# Mutations at the interface of a 67-residue minibinder against a conjugative DNA transfer protein

## Target, site and starting design

The target was a type IV secretory system conjugative DNA transfer family protein from Kitasatospora, possibly only one domain of it. Proteins of this family help move DNA between bacterial cells.

Target sequence: MTIHTRLIVGTTGSGKTYRLRQLAAQHAADPTVTVWAISPYNELTDTDHHTSPDGAERMLAAALALVEQRRTHGPEHQPTPHEPHLRILVDEVEQVLRQPEAGRMLLQLALTGRPAAVDTVLTASTHRLDLWPLALRDLLADDTEHLPRPHPYTED

Starting minibinder: MSIFDEIWDELLEANPVEEEVAEIYREIVERLKGRVPEKRARLLPPFKEYADFVVEEMRRKGLLRRR

Predicted structure:
């Protein structure tokens, strides 16, 4: 898998959701990747499973359970069509972070998931990243992409 | 709606005592694996680790029937 961006930051209208849709489309042709999505919108429904922020804990817990299961089989999981890489797209992650348990699960996935072939790609529209758990922000710092602001007339 | 929400909804409808959750969860997952395309069946939750989460969540929310 060649995509290394883990956090995409940009204001409303900057293309964050479109980037997630592009990622989902790229992965749809790859039998070794399964994509799940958490989004407050109905724009990521082309993924294998999707839910709203209210359902995030259940989906993230399943991902963490998979990480734990895969960890018992060795130090690193190699994706196959029967045991694929799991990528979870989390659009507007601030809505998920308002739930303390979901926030802890995201941090745990970020810390432990990559050797188990489980990761996340998050989007954020706020420049108030100082409200995030510091450990999560620091962990993602080198893998953050900032999208340019849209033209003023498209900021409705 | 995610498959995980469907599992949760069926568990709530079953109104289990704590000791029943793992078996009911297993039965639900096995049935759902037989009803969805392979692509959606992949990575359905590991039975034990996710069952433990479900038990704890139901306990925390007061959703288990008392013996």
């Amino acid at each position: 898998m060649t995509i290394h961006t883990r956090l995409i930051v940009g204001t409303t209208g900057s293309g964050k959701t479109y980037r997630l849709r592009q990622l989902a489309a790229q992965h749809a042709a790859d039998p070794t990747v399964t994509v799940w999505a958490i989004s407050p919108y109905n724009e990521l429904t082309d993924t294998d499973h999707h839910t709203s922020p209210d359902g995030a804990e259940r989906m993230l817990a399943a991902a963490l359970a998979l990480v734990e299961q895969r960890r018992t089989h060795g130090p690193e999981h190699q994706p196959t069509p029967h045991e694929p890489h799991l990528r979870i797209l989390v659009d507007e992650v601030e809505q998920v972070l308002r739930q303390p348990e979901a926030g802890r699960m995201l941090l745990q996935l970020a810390l432990t998931g990559r050797p188990a072939a489980v990761d996340t790609v998050l989007t954020a529209s706020t420049h108030r990243l100082d409200l995030w758990p510091l450990a999560l922000r620091d962990l993602l710092a080198d893998d953050t992409e900032h999208l340019p602001r849209p033209h003023p007339y498209t900021e409705d | 709606m995610s498959i995980f929400d469907e599992i949760w909804d069926e568990l709530l409808e079953a109104n289990p005592v704590e000791e029943e959750v793992a078996e009911i969860y297993r039965e639900i997952v096995e049935r759902l694996k037989g009803r969805v395309p392979e692509k959606r069946a992949r990575l359905l939750p590991p039975f034990k680790e996710y069952a433990d989460f479900v038990v704890e969540e139901m306990r925390r929310k007061g959703l288990l029937r008392r013996r």

The target site combined a greasy patch with charged and polar surroundings. Trp36, Met59, Ala61, Ala62, Ala65 and Leu66 supplied most of the nonpolar surface. Arg58 and Asp48 offered opposite charges, and His49, Thr51 and the loop around Pro81 to Pro84 lay nearby.

The binder met this site with the start of its first helix (Ile3, Phe4, Asp5, Trp8), its third helix (Lys39, Arg40, Arg42, Leu43) and its fourth (Glu49, Tyr50, Phe53).

All structures and outcomes below were computed, not measured in a laboratory. Each round was compared with the working design, the best one up to that point.

## R42K and L43N

Both mutations lay on the binder's third helix. Arg42 hydrogen-bonded through its side chain to Thr34 and to the backbone of Pro31 and Pro81 on the target, and rested against Pro84. Leu43 nestled among the target's Thr34, Leu66, Pro84 and Leu86.

The pair's predicted hold on the target was far looser, and the working design was unchanged. The model did not settle on a reliable bound arrangement, so no new contacts could be read. A likely contributor was the polar Asn43, poorly matched to Leu66 and Leu86, but the two mutations were not separated.

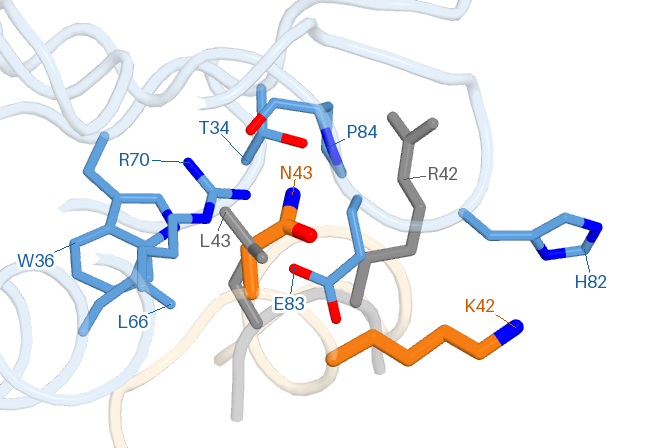
Close-up of R42K and L43N laid onto the earlier design's pose, with old side chains gray, new ones orange and target residues, including Thr34, Leu66 and Pro84, blue. Here and below, any dashes link polar atoms that lie close in one sampled model; the text counts only contacts that most of the models share.

## F4D and R42L

Phe4, on the first helix, lay against the target's Trp36, Met59 and Ala62. Arg42 still made the hydrogen bonds and the Pro84 contact described above. F4D put a negative charge in place of an aromatic ring, while R42L replaced a positive charge with a greasy side chain.

The double mutant was classed, by prediction, as strongly affinity-reducing, and neither mutation was kept. Its binding pose was too uncertain to give contacts. Plausibly, Asp4 suited the nonpolar patch badly and Leu42 could not replace arginine's side-chain hydrogen bonds. Their separate shares remained unknown.

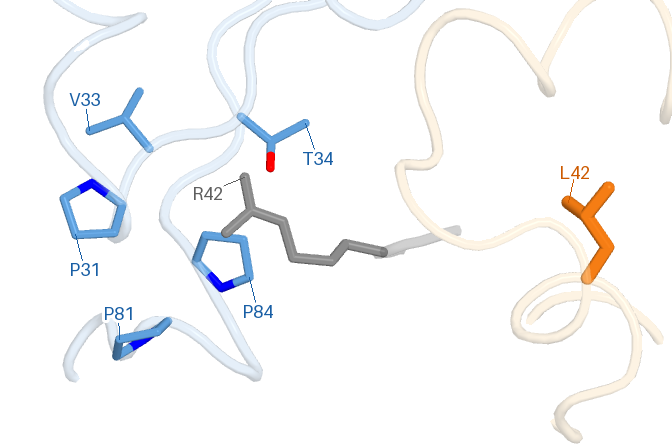
Close-up of R42L laid onto the earlier design's pose, with the target's Pro31, Val33, Thr34, Pro81 and Pro84.

## R40G and F53Y

Arg40, on the third helix, touched the target's His49 and also hydrogen-bonded to it through its own backbone. Phe53, on the fourth helix, sat against Arg58, Ala61 and Met105. R40G removed a side chain altogether; F53Y added a hydroxyl group to the ring.

Together these mutations were predicted to lower binding by a large margin, so the working design stood. No dependable placement emerged. The loss of side-chain surface at position 40 may have contributed, although the effect of the new hydroxyl could not be told apart from it.

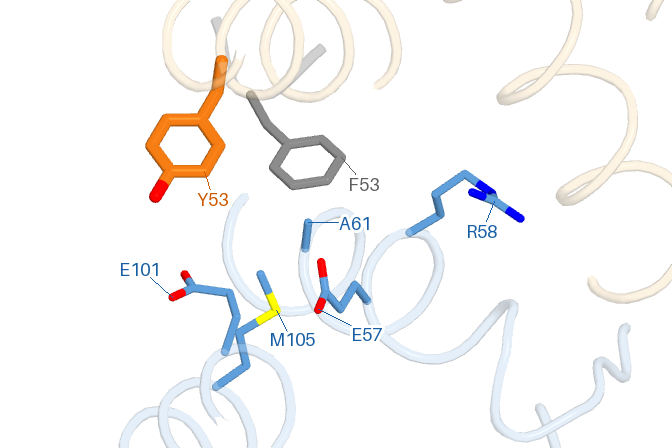
Close-up of F53Y laid onto the earlier design's pose, with the target's Glu57, Arg58, Ala61, Glu101 and Met105.

## D5E and R40G

Asp5, on the first helix, formed a salt bridge with the target's Arg58 and a hydrogen bond to Thr51. D5E kept the negative charge but lengthened the side chain. R40G returned in this new pairing, again removing the side chain that rested on His49.

The predicted hold was looser, and the working design did not change. Glu5 kept the hydrogen bond to Thr51 but lost the salt bridge with Arg58. Gly40 kept its backbone hydrogen bond to His49 without the side-chain packing. Arg42 also lost its contact with Pro84, and Phe53 its contact with Arg58. The missing charge pairing offered one probable reason, with the lost packing another.

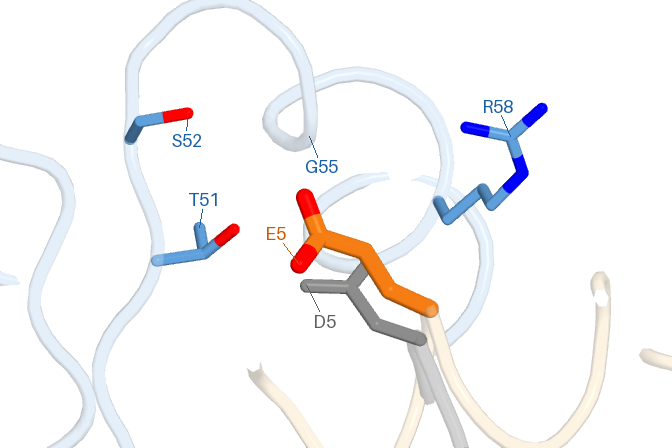
Close-up of D5E with the target's Thr51, Ser52, Gly55 and Arg58.

## I3D and P46Q

Ile3, near the start of the first helix, packed against the target's His49. Pro46, in the loop before the fourth helix, had no steady target contact. I3D introduced a charge, and P46Q a longer polar side chain.

The prediction classed this pair as strongly affinity-reducing, and it was set aside. Neither new residue could be assigned contacts, because the complex had no trustworthy pose. Exchanging greasy Ile3 for a charged residue was a reasonable suspect, but Gln46 could not be excluded.

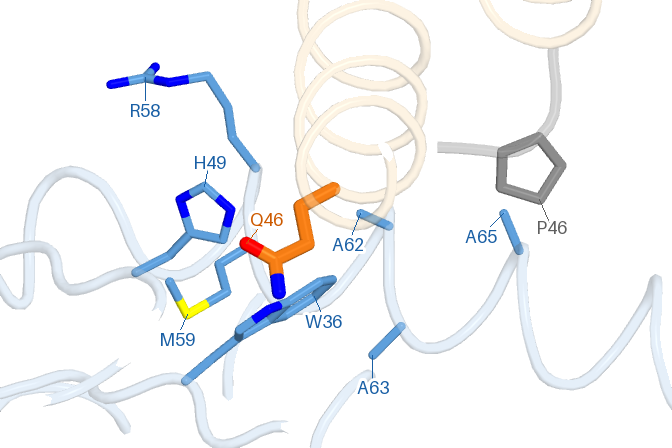
Close-up of P46Q laid onto the earlier design's pose, with target residues including Trp36, Arg58, Ala62 and Ala65.

## R42Y and E57S

Arg42 held its hydrogen bonds to Thr34 and to the backbone of Pro31 and Pro81. Glu57 of the binder, on the fourth helix, lay close to the target's own Glu57, an unfavorable pairing of like charges. R42Y brought in an aromatic ring, and E57S removed the binder's charge.

The combination was predicted to lower binding, and the working design carried on unaltered. Tyr42 lay against Glu83 and Pro84 but made none of arginine's hydrogen bonds. Ser57 only grazed the target's Glu57. Some packing was gained by Lys39, Leu43 and Phe53, while Phe4 lost Met59, Leu43 lost Pro84 and Arg40 lost its backbone hydrogen bond. The vanished hydrogen bonds at position 42 probably outweighed any relief from the removed like charge.

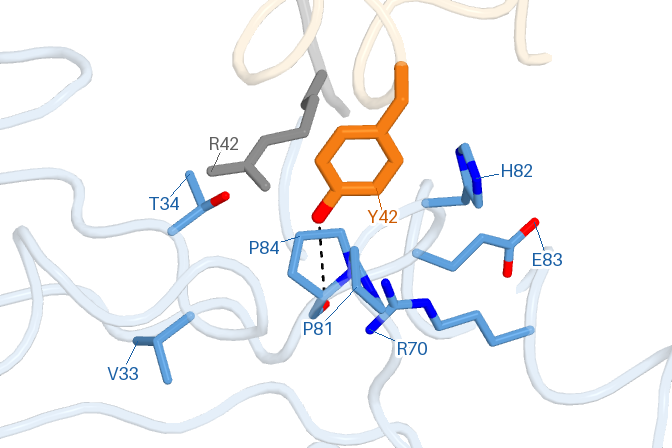
Close-up of R42Y with target residues including Thr34, Pro81, Glu83 and Pro84.

## L43F and P46E

Leu43 packed on the target's Thr34, Leu66, Pro84 and Leu86, whereas Pro46 had no steady contact. L43F exchanged one greasy side chain for a larger aromatic one; P46E placed a negative charge in the loop.

The predicted hold was looser, and both mutations were dropped. Phe43 gained Trp36 but lost Leu86. Glu46 came close to the target's Glu83, like charge against like. Arg40 gained a hydrogen bond to His49, but Arg42 lost the one to the backbone of Pro31 and Glu49 lost its packing on Glu68. Repulsion between Glu46 and Glu83 may have contributed, though Phe43 changed the surroundings too.

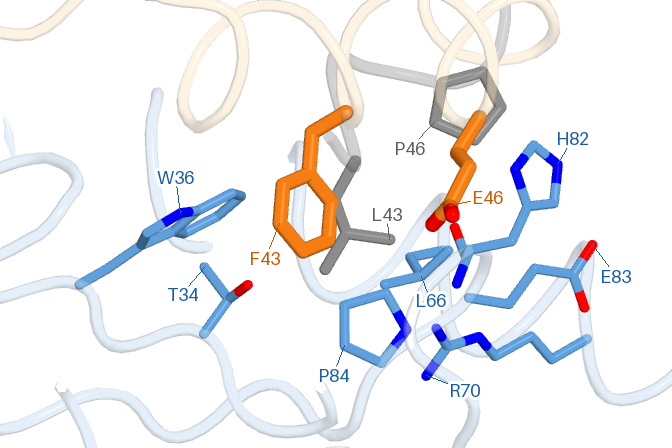
Close-up of L43F and P46E with target residues including Trp36, Leu66, Glu83 and Pro84.

## R40M and F53W

At position 40, arginine's side chain packed on the target's His49 while its backbone hydrogen-bonded there. R40M made the side chain uncharged and greasy. Phe53 contacted Arg58, Ala61 and Met105, and F53W gave it a larger aromatic ring system.

This double mutant was classed as strongly affinity-enhancing in the prediction, and both mutations entered the working design. Met40 reached Trp36 as well as His49, and Trp53 kept all three of phenylalanine's contacts. Ile3 gained a backbone hydrogen bond to His49, Phe4 gained Arg58, and Lys39 gained a side-chain hydrogen bond to the backbone of Asp30. These came despite losses at Ser2 and Arg42. The extra nonpolar contact with Trp36 probably helped, but the gain belonged to the pair.

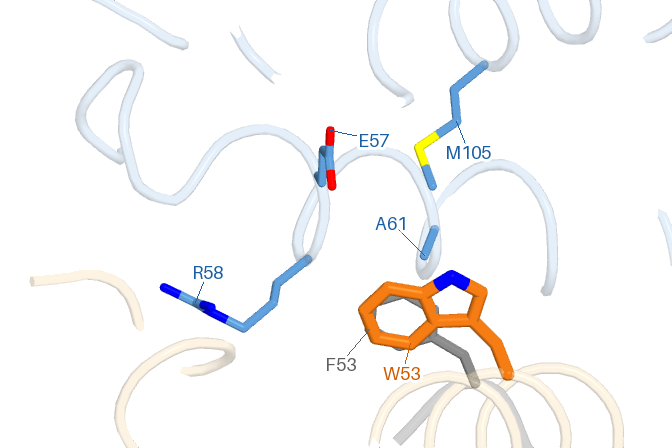
Close-up of F53W with the target's Glu57, Arg58, Ala61 and Met105.

## K39N and F47W

In the new working design, Lys39 formed a salt bridge with the target's Asp48, hydrogen-bonded to the backbone of Asp30 and Val33, and packed on Thr34. Phe47, on the fourth helix, touched Ala65. K39N removed a positive charge, and F47W enlarged an aromatic side chain.

Binding was predicted to be much lower, so Lys39 and Phe47 remained. The model gave no clear bound arrangement. Asparagine has no charge to pair with Asp48, a likely cost, although Trp47 may have added its own.

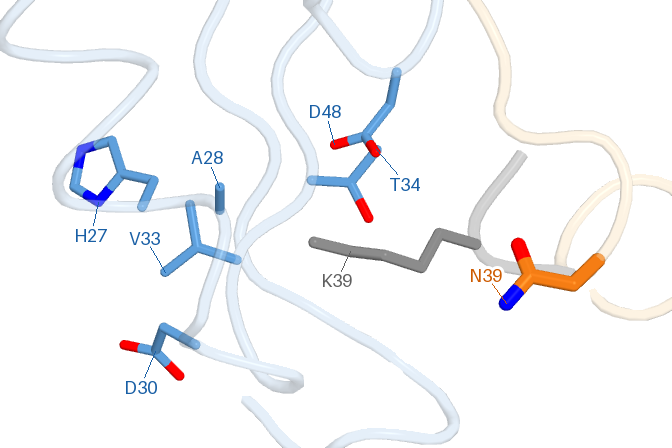
Close-up of K39N laid onto the earlier design's pose, with target residues including Asp30, Val33, Thr34 and Asp48.

## D5W and M40I

Asp5 held its salt bridge with the target's Arg58, and Met40 packed on Trp36 and His49. D5W exchanged the charge for a bulky aromatic group. M40I kept a greasy side chain but made it branched and less extended.

The predicted hold became far looser, and the working design was retained. Trp5 packed on Asp54, Gly55 and Arg58 but could not form a salt bridge. Ile40 came only marginally near Asp48, losing Trp36 and His49. Trp53 gained Glu57, while Lys39 lost its hydrogen bond to the backbone of Asp30. The new packing at position 5 apparently did not make up for the lost charge pairing and methionine contacts.

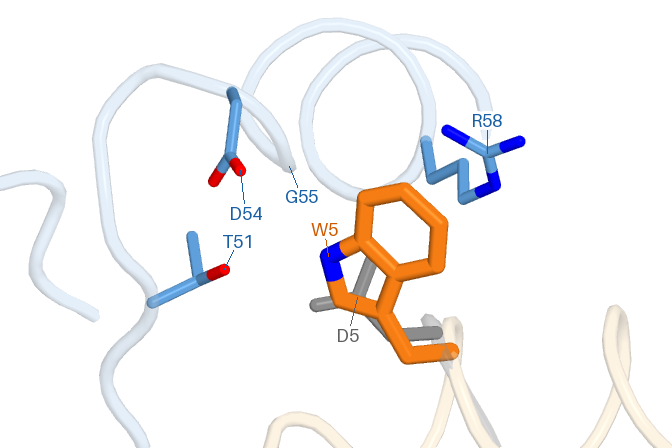
Close-up of D5W with the target's Thr51, Asp54, Gly55 and Arg58.

## W8L and M40V

Trp8, on the first helix, packed against the target's Arg58, and Met40 lay on Trp36 and His49. W8L removed an aromatic side chain in favor of a smaller greasy one. M40V shortened the side chain at position 40.

The prediction labelled the pair strongly affinity-reducing, and neither mutation was carried forward. The binder adopted a different pose, in which Leu8 had no steady contact and Val40 met Ala62, Ala65 and Leu66 instead. Loss of the aromatic contact with Arg58 may have weakened the original arrangement, but the shift prevented a residue-by-residue explanation.

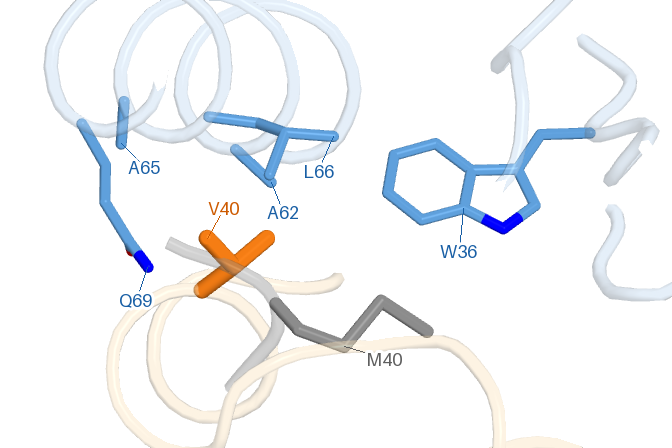
Close-up of M40V with the old binder laid onto the new pose, and target residues including Trp36, Ala62, Ala65 and Leu66.

## R42K and F47E

Within the working design, Arg42 hydrogen-bonded to the backbone of the target's Pro81 and packed on Pro81 and His82. Phe47 packed on Ala65. R42K, seen earlier beside L43N, now appeared with F47E, which replaced an aromatic ring with a negative charge.

This combination was predicted to raise binding, a plain gain, and both mutations joined the working design. Lys42 reproduced all of arginine's contacts. Glu47 had no steady contact, but neighboring Pro45 gained Ala62, and Pro46 gained Ala65 and Leu66. The added nonpolar packing by the two prolines was a plausible source of the improvement, though the contacts did not show which mutation brought it about.

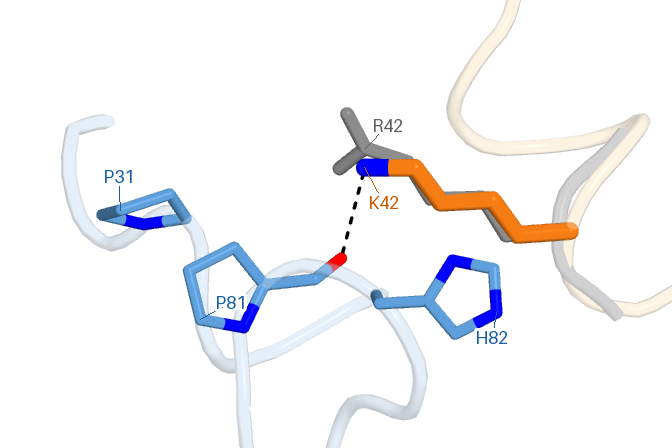
Close-up of R42K with the target's Pro31, Pro81 and His82.

## I3N and W8D

Ile3 packed on the target's His49 and hydrogen-bonded to it through its backbone. Trp8 rested on Arg58. I3N substituted a polar side chain for a greasy one, and W8D an acidic side chain for an aromatic one.

The predicted hold was far looser, leaving the working design in place. No reliable pose was found for the variant. Both changes removed nonpolar surface, which probably hurt; an opposite charge near Arg58 evidently did not rescue the pair.

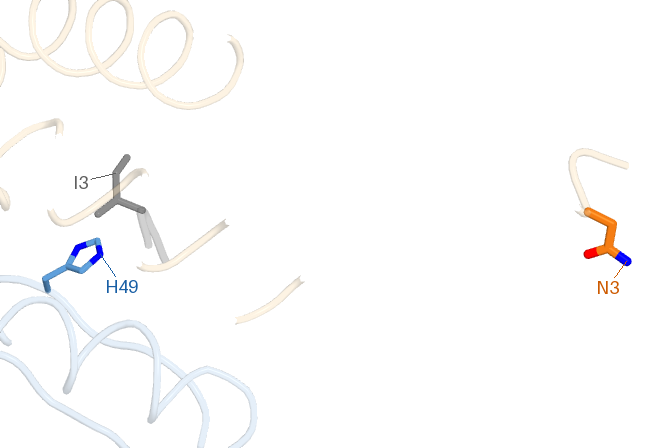
Close-up of I3N laid onto the earlier design's pose, with the target's His49.

## D5L and P46R

Asp5 still paired its charge with the target's Arg58. Pro46 now packed on Ala65, Leu66 and Gln69. D5L removed the negative charge, while P46R set a long, positively charged side chain in the loop.

The computed classification was strongly affinity-reducing, and Asp5 and Pro46 were kept. The variant's placement was too unsure to yield contacts. Leucine could not form the salt bridge with Arg58, and a charged Arg46 was probably a poor match for Ala65 and Leu66; either or both could have mattered.

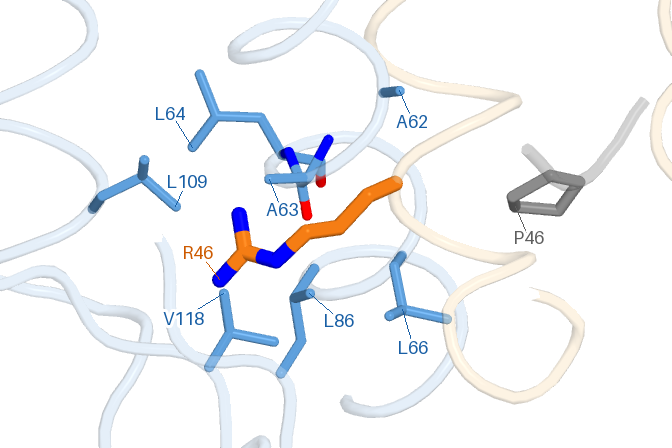
Close-up of P46R laid onto the earlier design's pose, with target residues including Ala62, Leu66 and Leu86.

## K39E and K42L

Lys39 formed its salt bridge with the target's Asp48 and a side-chain hydrogen bond to the backbone of Val33. Lys42 hydrogen-bonded to the backbone of Pro81 and packed on Pro81 and His82. K39E reversed a charge, and K42L removed one.

The two mutations were predicted to lower binding severely, and both lysines stayed. The modelled complex again lacked a dependable pose. Glu39 would have faced Asp48 with a like charge, and Leu42 could not make lysine's hydrogen bond, so both were probable liabilities.

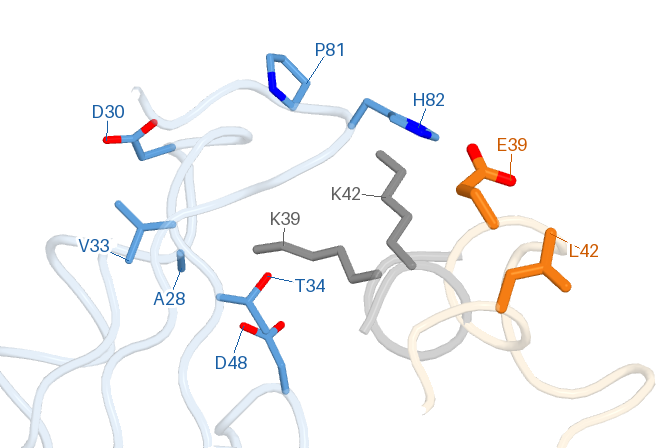
Close-up of K39E and K42L laid onto the earlier design's pose, with target residues including Val33, Asp48, Pro81 and His82.

## F4R and D5S

Phe4 packed broadly on the target's Trp36, His49, Arg58, Met59 and Ala62. Beside it, Asp5 kept the salt bridge with Arg58. F4R replaced the ring with a positive charge, and D5S removed the neighboring negative one.

The predicted hold was far looser, and the working design remained unchanged. No new contacts could be assigned with confidence. Arg4 probably disfavored the greasy surface and the nearby positive Arg58, while Ser5 had no charge to pair with that arginine.

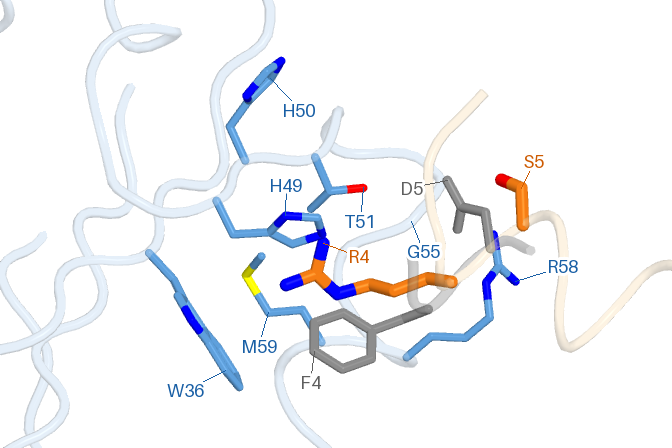
Close-up of F4R and D5S laid onto the earlier design's pose, with target residues including Trp36, His49, Arg58 and Met59.

## Final design

The best design overall carried R40M, F53W, R42K and F47E. It was predicted to bind far better than the starting minibinder, with a well-defined modelled interface.

Final minibinder: MSIFDEIWDELLEANPVEEEVAEIYREIVERLKGRVPEKMAKLLPPEKEYADWVVEEMRRKGLLRRR

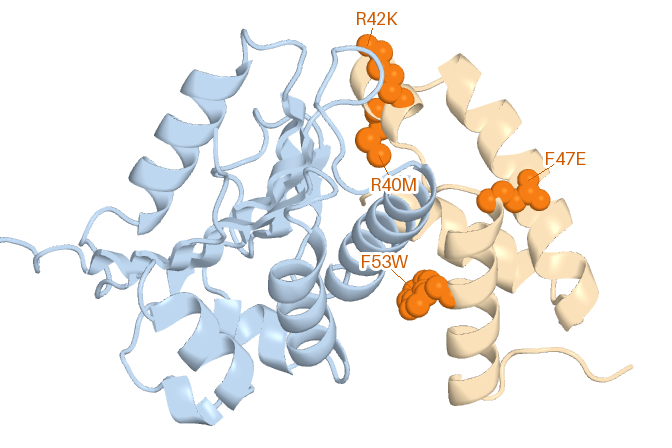
The whole final complex, with the target pale blue, the binder pale orange and the side chains that differ from the start shown as orange spheres.

## What this target wants from a binder

The predictions favored a greasy core flanked by well-placed charges. Because every round changed two residues, these lessons describe tendencies, not isolated effects.

On the first helix, positions 3, 4 and 8 favored Ile, Phe and Trp against His49, the Trp36–Met59–Ala62 surface and Arg58. The polar or charged replacements tried there all accompanied large predicted losses, as did Leu8. Position 5 favored Asp, whose charge paired with Arg58; Glu, Trp, Leu and Ser all appeared in weaker variants.

On the third helix, position 39 favored Lys opposite Asp48, with Asn and Glu both in losing pairs. Position 40 favored Met, which reached Trp36 and His49; Gly, Ile and Val fared worse in their pairings. Position 42 favored a basic side chain able to hydrogen-bond to the backbone of Pro81. Lys succeeded with F47E but not in its earlier pairing with L43N, while Leu and Tyr appeared only in losing variants. Leu43 suited the pocket formed by Thr34, Trp36, Pro84 and Leu86 better than Asn or Phe did in the pairs tested.

In the loop, Pro46 was best left alone: Gln, Glu and Arg all came with losses. On the fourth helix, Trp53 was part of a strongly improved pair, whereas Tyr53 was part of a failed one. Position 47 tolerated Glu alongside Lys42, so a greasy residue was not essential there. Relieving the like-charge contact at position 57 remained unresolved, since Ser was tried only with R42Y.

For a new binder, the predictions favor nonpolar side chains over Trp36 and the alanine-rich helix, an acid for Arg58 and a base for Asp48. They advise against charges buried on the greasy patch, acids near Asp48 or Glu83, and the loss of side-chain hydrogen bonds near Pro81.